A tyrosine on one strand of sporulation protein YqfC, from Clostridia, is the landmark of the site facing this antibody Fv. Every structure and binding outcome here is computed, with nothing measured.

Target: MADGIKKRFSDALDLPGDIVLNLPRVTITGSIAVFIENHRGIVEYASDRVRINTGAGALIVKGEDLLIKSLVADEVTIEGQLKSIEFED

Starting Fv: VH: EVQLVESGAEVKKPGSSVKVSCKASGGTFKRYAYSWVRQAPGQGLEWMGRILTIFGDTRYAQKFQGRVTITADESTSTAYMELSSLRSEDTAVYYCARSSLERSISALDYWGQGTTVTVSS VL: QSALTQPASVSGSLGQSVTISCTGTSSDLGRYTPVSWYQQHPGKAPNLMIYDSNRPSGVSNRFSGSKSGNTASLTISGLQAEDEADYYCSSYNKDAKGVFGGGTKLTVL

Predicted structure:
Amino acid sequence: MADGIKKRFSDALDLPGDIVLNLPRVTITGSIAVFIENHRGIVEYASDRVRINTGAGALIVKGEDLLIKSLVADEVTIEGQLKSIEFED
Amino acid sequence: EVQLVESGAEVKKPGSSVKVSCKASGGTFKRYAYSWVRQAPGQGLEWMGRILTIFGDTRYAQKFQGRVTITADESTSTAYMELSSLRSEDTAVYYCARSSLERSISALDYWGQGTTVTVSS
Amino acid sequence: QSALTQPASVSGSLGQSVTISCTGTSSDLGRYTPVSWYQQHPGKAPNLMIYDSNRPSGVSNRFSGSKSGNTASLTISGLQAEDEADYYCSSYNKDAKGVFGGGTKLTVL
């Protein structure tokens, strides 16, 4: 008997489309890179900190040797030694 | 010492365009945002837009969207603001101002002397 | 019309303290939108006095800034004659665009 994949625990919370369109999508690769989609602009950019506006609040990436590798449309790629990523509501 | 020097005063006809320059000295040009703020006679400050010089990323106030273009030339450390389809209500002093991205984009810590643009028939 | 609301004028006597308010919507001025304050004397460019709660180098410690809810405040203590000027609040809103208040004329009595 399958737990049936008890449901897709990946758990996709079935969010309304409007909420999804207003949210940033953040992809973290190990502790070395962050890819952010649907942002609303950079507020701060220093070697230890990148602050970015989003529809869900400001997103703060902290670390060492942070470098924005690309900024195209509403997408940004940050590389470096990542320490933390948090939202400021 | 940081200085922002703007181009000289301009007198323009309605329907024409104006391009104001803002030359920066002191410190690197690349890690700064350059904002344009205008002030009509007897009125308050009005934010027009800004450019992130490292990426050429621009944001404009909705009021000016479609009429304003902000650019930067890293090789000359100069930011530009061009306003098209001028009207008499565009008569104002136009300031450029700088902010350090390492501190906060909202902190306009150095300002140009202002460029008076007069639009009259 | 300004995105941020300031009183048109405030006044205070030499040596007293005054507070200038700046209010906006949550999109224009909220908990995490950076706020700055500028002083402008007649015929001069604005000067940055406060960004959030910080003072730039060279700005007197008589100037302080705070924010609560959707309201930012500039407080000037120990008023001096040279403090008489126009004061503007500004915020960098949630769409990465600057907005200014309408300005406040401070008169020192």
């Amino acid at each position: 008997m399958a737990d049936g994949i008890k449901k897709r625990f990946s758990d996709a919370l079935d969010l309304p489309g409007d909420i999804v369109l207003n949210l940033p999508r953040v992809t973290i690769t190990g502790s070395i890179a962050v890819f952010i989609e649907n942002h609303r602009g950079i507020v701060e950019y220093a070697s230890d900190r990148v602050r970015i506006n989003t529809g869900a609040g400001a997103l703060i990436v902290k670390g060492e040797d942070l470098l924005i590798k690309s900024l195209v449309a509403d997408e940004v790629t940050i590389e470096g030694q990542l320490k933390s990523i948090e939202f400021e509501d | 010492e940081v200085q922002l020097v703007e181009s000289g005063a301009e007198v323009k006809k309605p329907g024409s365009s104006v391009k104001v320059s803002c030359k920066a000295s002191g410190g690197t040009f690349k890690r700064y945002a350059y904002s344009w703020v205008r002030q009509a006679p007897g009125q308050g400050l009005e934010w027009m837009g800004r450019i992130l010089t490292i990426f050429g990323d621009t944001r404009y106030a909705q009021k000016f969207q479609g009429r304003v273009t902000i650019t930067a030339d890293e090789s000359t450390s100069t930011a530009y603001m061009e306003l098209s389809s001028l009207r008499s209500e565009d008569t104002a002093v136009y300031y450029c101002a700088r902010s350090s991205l390492e501190r906060s984009i909202s902190a306009l810590d150095y300002w140009g002397q202002g460029t008076t643009v007069t639009v009259s028939s | 019309q300004s995105a941020l609301t300031q009183p048109a004028s405030v006044s205070g006597s030499l040596g007293q303290s005054v507070t200038i308010s700046c209010t906006g919507t949550s999109s224009d001025l909220g908990r995490y939108t950076p706020v700055s304050w500028y002083q402008q004397h007649p015929g001069k460019a604005p000067n940055l006095m406060i960004y959030d709660s910080n003072r730039p180098s060279g700005v007197s410690n008589r100037f302080s800034g705070s924010k609560s809810g959707n309201t930012a405040s500039l407080t000037i203590s120990g008023l001096q004659a040279e403090d008489e000027a126009d004061y503007y609040c500004s915020s960098y809103n949630k769409d990465a665009k600057g907005v200014f208040g309408g300005g406040t004329k401070l008169t020192v009595l």

Heavy-chain residues carry H:, light-chain residues carry L:, and target residues have no prefix. Numbering runs sequentially along each chain. The tyrosine is Y45. Each mutant is made from, and compared with, the best design so far, called the parent.

H:E102, in CDR-H3, rests against A46. Where does E to Y at position H:102 land relative to the parent? Below it, by prediction. The mutant has no reliable pose, so a poor fit for the ring is only an inference.

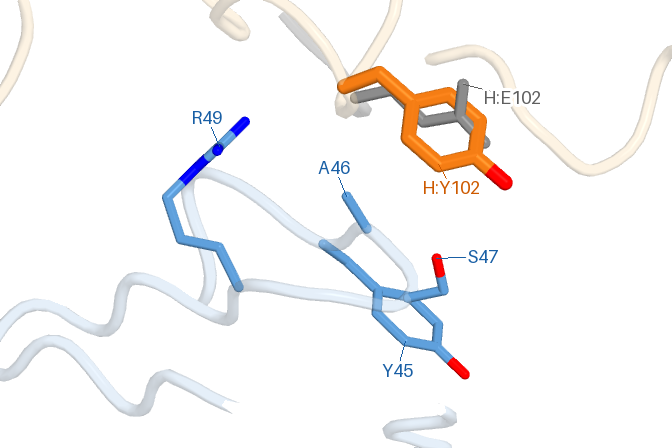
E to Y at position H:102 near Y45 and A46, with the old side chain gray, the new one orange and target residues blue. These views use one predicted model apiece and draw its polar contacts as dashes; the text follows the consensus of the predictions, so the two can differ.

H:R59, in CDR-H2, grazes R40 and G41. Rank R to H at position H:59 against the parent: which binds more strongly? Neither; they look equivalent in the model. Histidine makes no lasting target contact, suggesting that the arginine's light touch contributes little here.

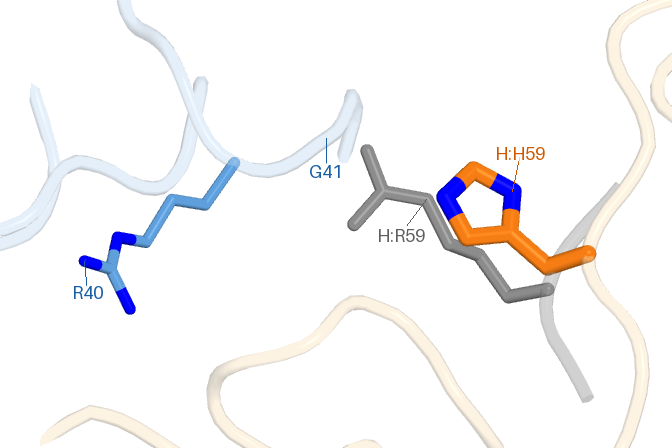
R to H at position H:59, with R40 and G41.

H:D57, also in CDR-H2, lies against the target's L71. Does D to V at position H:57 improve affinity? No, predicted affinity drops sharply. No dependable pose emerges to explain why, but a leucine neighbor evidently does not guarantee that a hydrophobic replacement will suit.

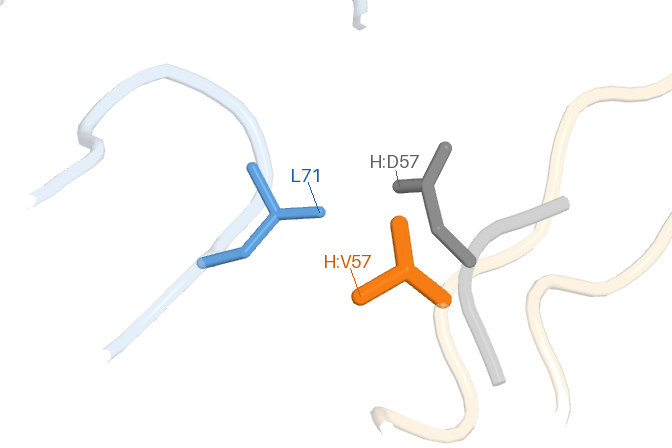
D to V at position H:57, with the target's L71.

L:A96, in CDR-L3, brushes R40, G41 and N53. Does A to Q at position L:96, together with D to F at position H:57 beside L71, improve complementarity? No, modelled binding becomes much worse. The pose is uncertain and neither replacement is isolated, though both mutants lacking H:D57 fare badly.

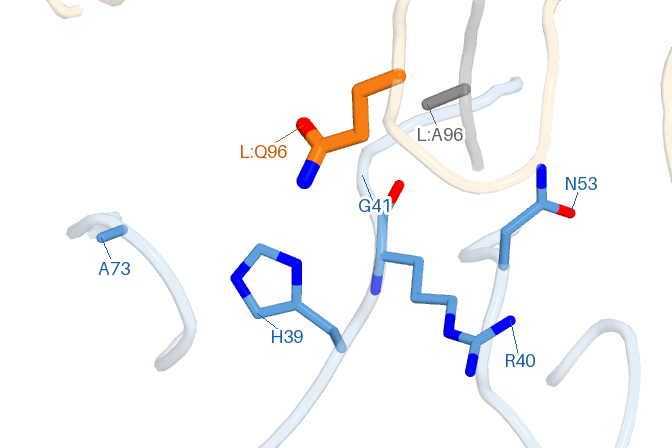
A to Q at position L:96, with R40, G41 and N53.

Is E to D at position H:102, shortening the side chain against A46, predicted to strengthen or weaken binding? Neither; predicted binding stays about the same. Aspartate still meets A46, and its backbone hydrogen-bonds to that of Y45. Either acid seems to fit, and the parent keeps glutamate.

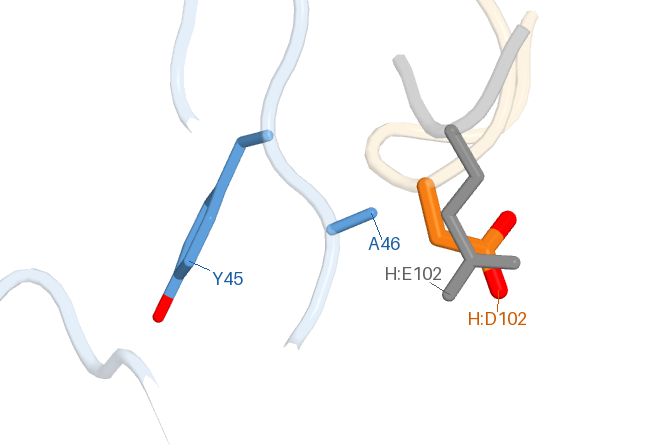
E to D at position H:102, with Y45 and A46.

H:L101, in CDR-H3, shares a main-chain hydrogen bond with Y45. Does L to R at position H:101 help or harm binding? It harms predicted binding greatly. The mutant cannot be placed with confidence; perhaps the long, charged side chain disturbs the backbone pairing.

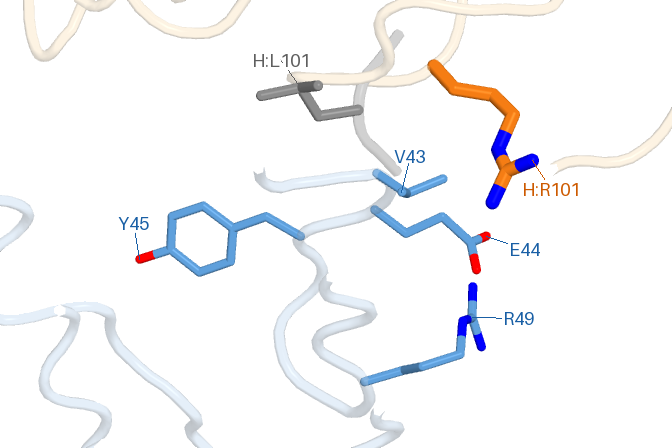
L to R at position H:101, laid onto the parent's pose, with E44, Y45 and R49.

H:I105, in CDR-H3, nestles against V43 and pairs with its backbone, while L:K94, in CDR-L3, skims R40 and N53. Where does a mutant with I to V at position H:105 and K to S at position L:94 land? On par with the parent, as computed. Both positions keep their contacts, although H:R31 stops leaning on Y45. Valine plausibly serves as a smaller isoleucine, but neither replacement is kept.

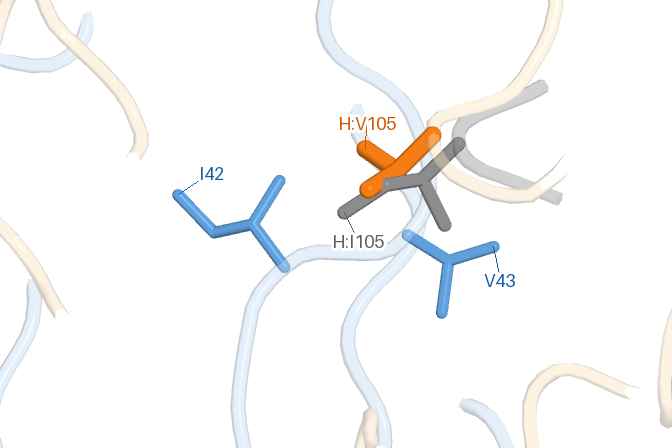
I to V at position H:105, with I42 and V43.

L:D95, in CDR-L3, forms a salt bridge with R40, and H:E102 touches A46. Which binds more strongly, the parent or a mutant with D to Y at position L:95 and E to Y at position H:102? The parent, by prediction. The mutant's pose is unresolved. Tyrosine cannot form the salt bridge, but H:Y102 is unfavorable alone, so the light-chain replacement's share is unknown.

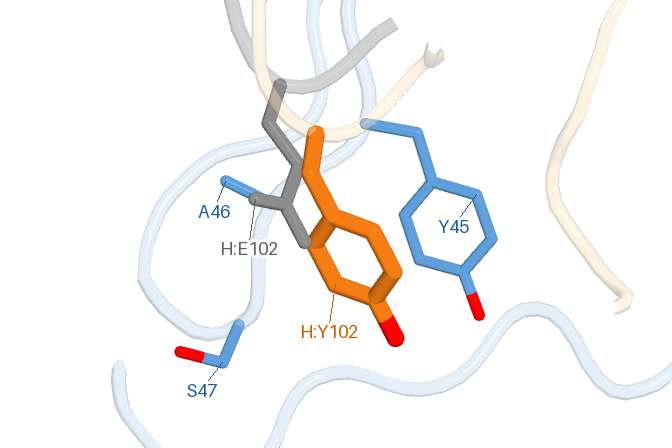
E to Y at position H:102, with Y45, A46 and S47.

Could E to F at position H:102, again beside A46, improve affinity? No, computed affinity drops. No trustworthy pose results. With both rings unfavorable and aspartate tolerated, this position seems to prefer an acid to aromatic bulk.

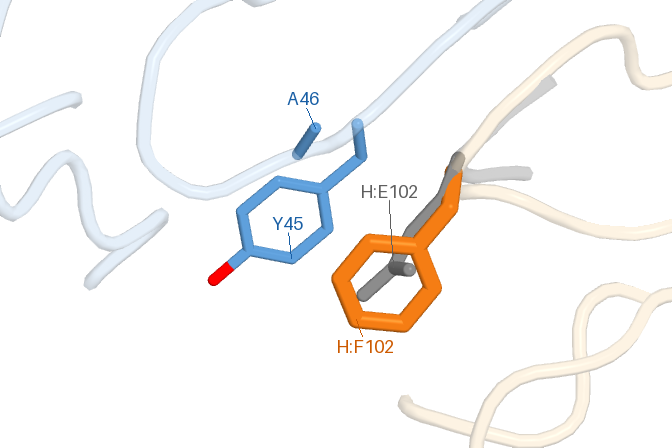
E to F at position H:102, laid onto the parent's pose, with Y45 and A46.

H:R50, in CDR-H2, has no persistent target contact. Does R to V at position H:50 improve complementarity? No, modelled binding is essentially unchanged. Valine also stays clear of the target, and a new contact between H:I54 and L71 brings no evident benefit. The starting design remains the parent.

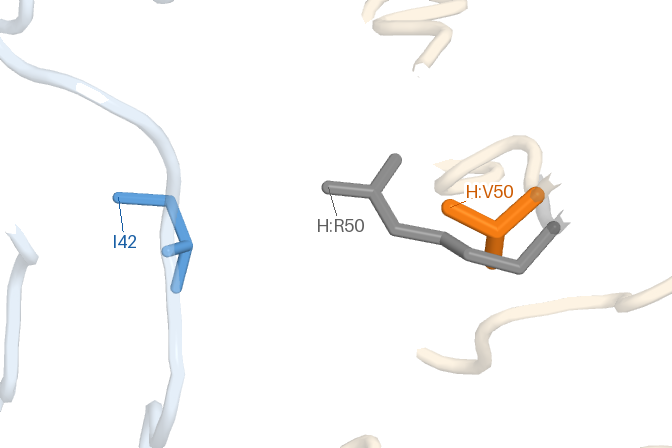
R to V at position H:50, with I42.

L:N93, in CDR-L3, hydrogen-bonds through its backbone to N53. Is N to D at position L:93 predicted to strengthen or weaken binding? It is predicted to strengthen it, and this mutant becomes the parent. The bond persists and the backbone of L:K94 also reaches N53, while H:R31 loses its packing against Y45 and L:Y32 its packing against D89. Aspartate may act indirectly, by adjusting how the loop presents its backbone.

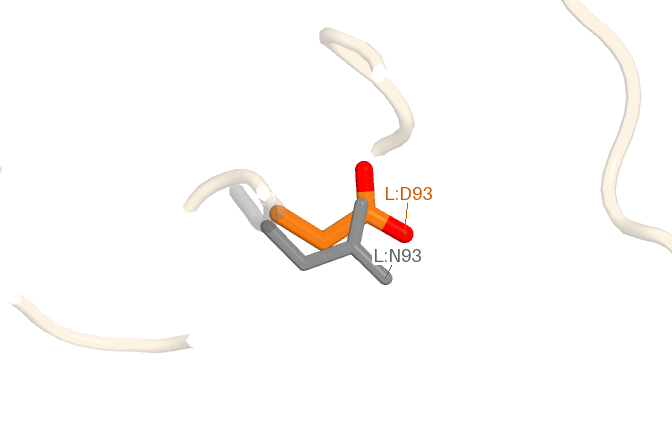
N to D at position L:93, with no target residue near enough to draw.

H:I54, in CDR-H2, has no consistent target partner. Does I to E at position H:54 help or harm? It helps predicted binding and is carried forward. Glutamate only brushes Y45, but neighboring H:F55 now presses against that ring. The gain may come from this aromatic contact more than from the acid itself.

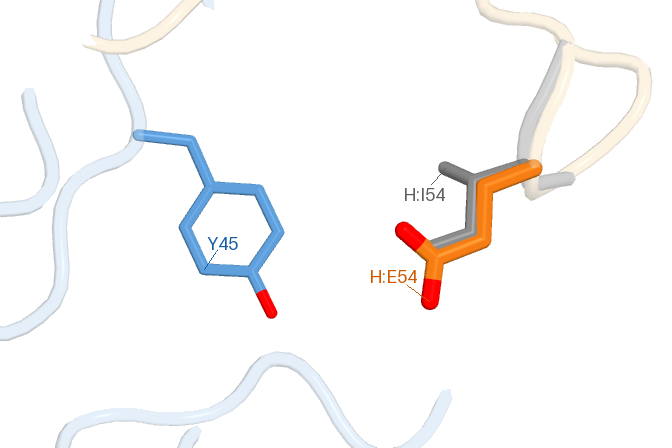
I to E at position H:54, with Y45.

In this parent, H:L101 both pairs with the backbone of Y45 and lies against that residue. Where does L to R at position H:101 land now? Far below the parent in the prediction. The pose shifts, and the arginine merely grazes A46. H:F55 leaves Y45, H:E102 leaves A46, and H:I105 loses its backbone bond to V43. New contacts, from H:R50 to the I42 backbone and from H:R103 to Y45, apparently cannot replace the lost strand pairing.

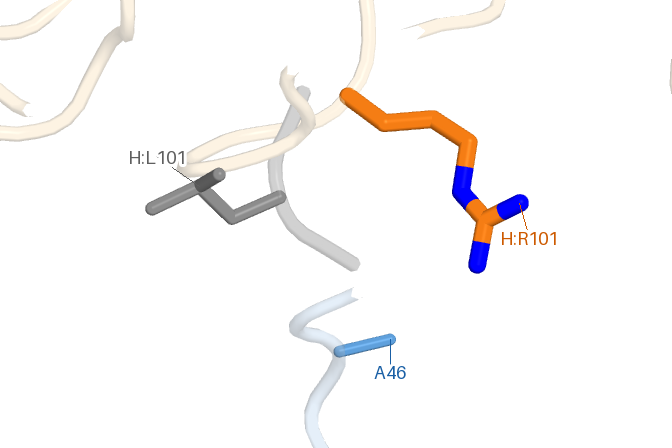
L to R at position H:101 near A46, with the parent laid onto the mutant's pose.

H:R59 now hydrogen-bonds to the backbone of R40. Rank R to W at position H:59 against the parent: which binds more strongly? The parent is expected to. Tryptophan keeps the bond and adds contact with G41, but L:K94 ends up near R40. Repulsion between those positive charges may outweigh the extra packing.

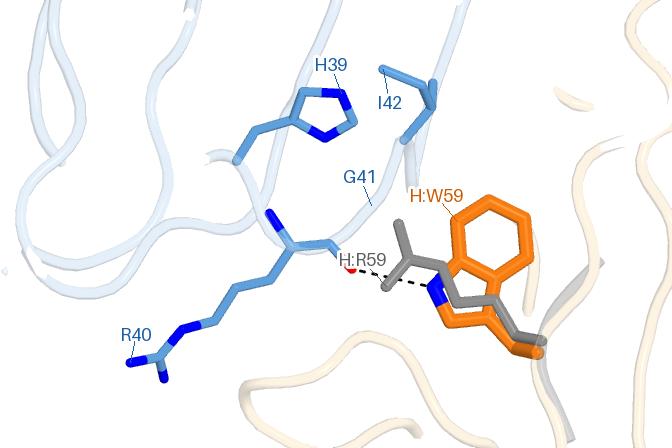
R to W at position H:59, with R40, G41 and I42.

L:G30, in CDR-L1, makes no regular target contact, while H:I105 still holds V43. Do G to P at position L:30 and I to V at position H:105 together improve affinity? Yes, predicted affinity improves, and both join the parent. Valine keeps the packing and backbone bond, and proline stays off the target, so contacts do not explain the gain. Proline might stiffen its loop, but neither replacement is tested alone.

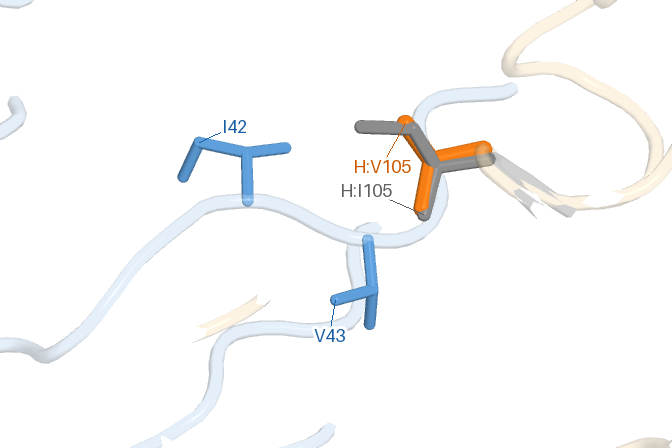
I to V at position H:105, with I42 and V43.

L:D93 bonds through its backbone to N53, and L:D95 now only skims R40 and N53. Do D to G at position L:93 and D to L at position L:95 improve complementarity? No, computed binding worsens. Glycine keeps the bond and leucine rests on R40, but H:E102 loses the backbone bond to Y45 that it has in this parent. A looser loop or less negative charge near R40 could be responsible; the pair cannot separate them.

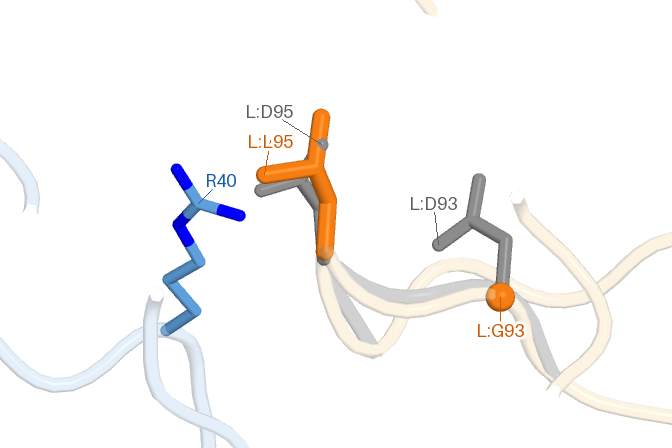
D to G at position L:93 and D to L at position L:95, with R40.

L:A96 now sits against G41. Is A to R at position L:96 predicted to strengthen or weaken binding? It is predicted to weaken it greatly. Arginine touches G41, V43 and N53, and H:R31 gains a hydrogen bond to Y45, but L:Y92 loses V43 and L:D93 loses N53. The large side chain seems to crowd out more useful contacts.

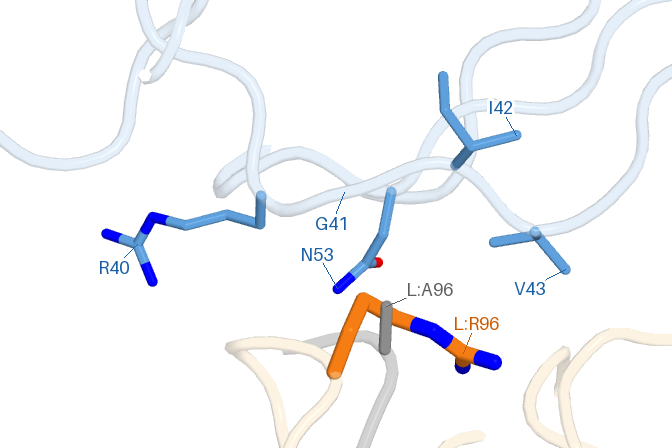
A to R at position L:96, with G41, V43 and N53.

The best design combines N to D at position L:93, I to E at position H:54, I to V at position H:105 and G to P at position L:30. Its predicted binding is far better than the start's, and its interface is modelled with confidence.

Final Fv: VH: EVQLVESGAEVKKPGSSVKVSCKASGGTFKRYAYSWVRQAPGQGLEWMGRILTEFGDTRYAQKFQGRVTITADESTSTAYMELSSLRSEDTAVYYCARSSLERSVSALDYWGQGTTVTVSS VL: QSALTQPASVSGSLGQSVTISCTGTSSDLPRYTPVSWYQQHPGKAPNLMIYDSNRPSGVSNRFSGSKSGNTASLTISGLQAEDEADYYCSSYDKDAKGVFGGGTKLTVL

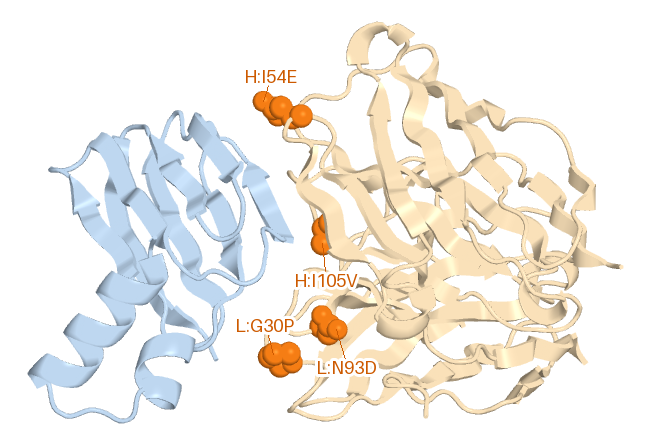
The final complex, with the target pale blue, the binder pale orange and side chains that differ from the start as orange spheres.

The predictions favor a binder whose CDR-H3 pairs with the target's backbone at V43 and Y45, using leucine at H:101, an acid at H:102 and a branched hydrophobic residue such as valine at H:105. Around it, H:F55 covers Y45, I68 and L71, H:R31 meets Y45 and the L66 backbone, H:L52 meets I42, and H:D57 meets L71. Glutamate is preferred to isoleucine at H:54.

In the light chain, they favor a CDR-L3 that offers its backbone to N53, with aspartate at L:93 and a small residue at L:96 against G41, while L:Y92 rests on V43 and L:Y32 on A58, E88 and D89. They argue against arginine at H:101 or L:96, aromatic rings at H:102, tryptophan at H:59, trading H:D57 for a hydrophobic residue, and removing the acids at L:93 and L:95 together.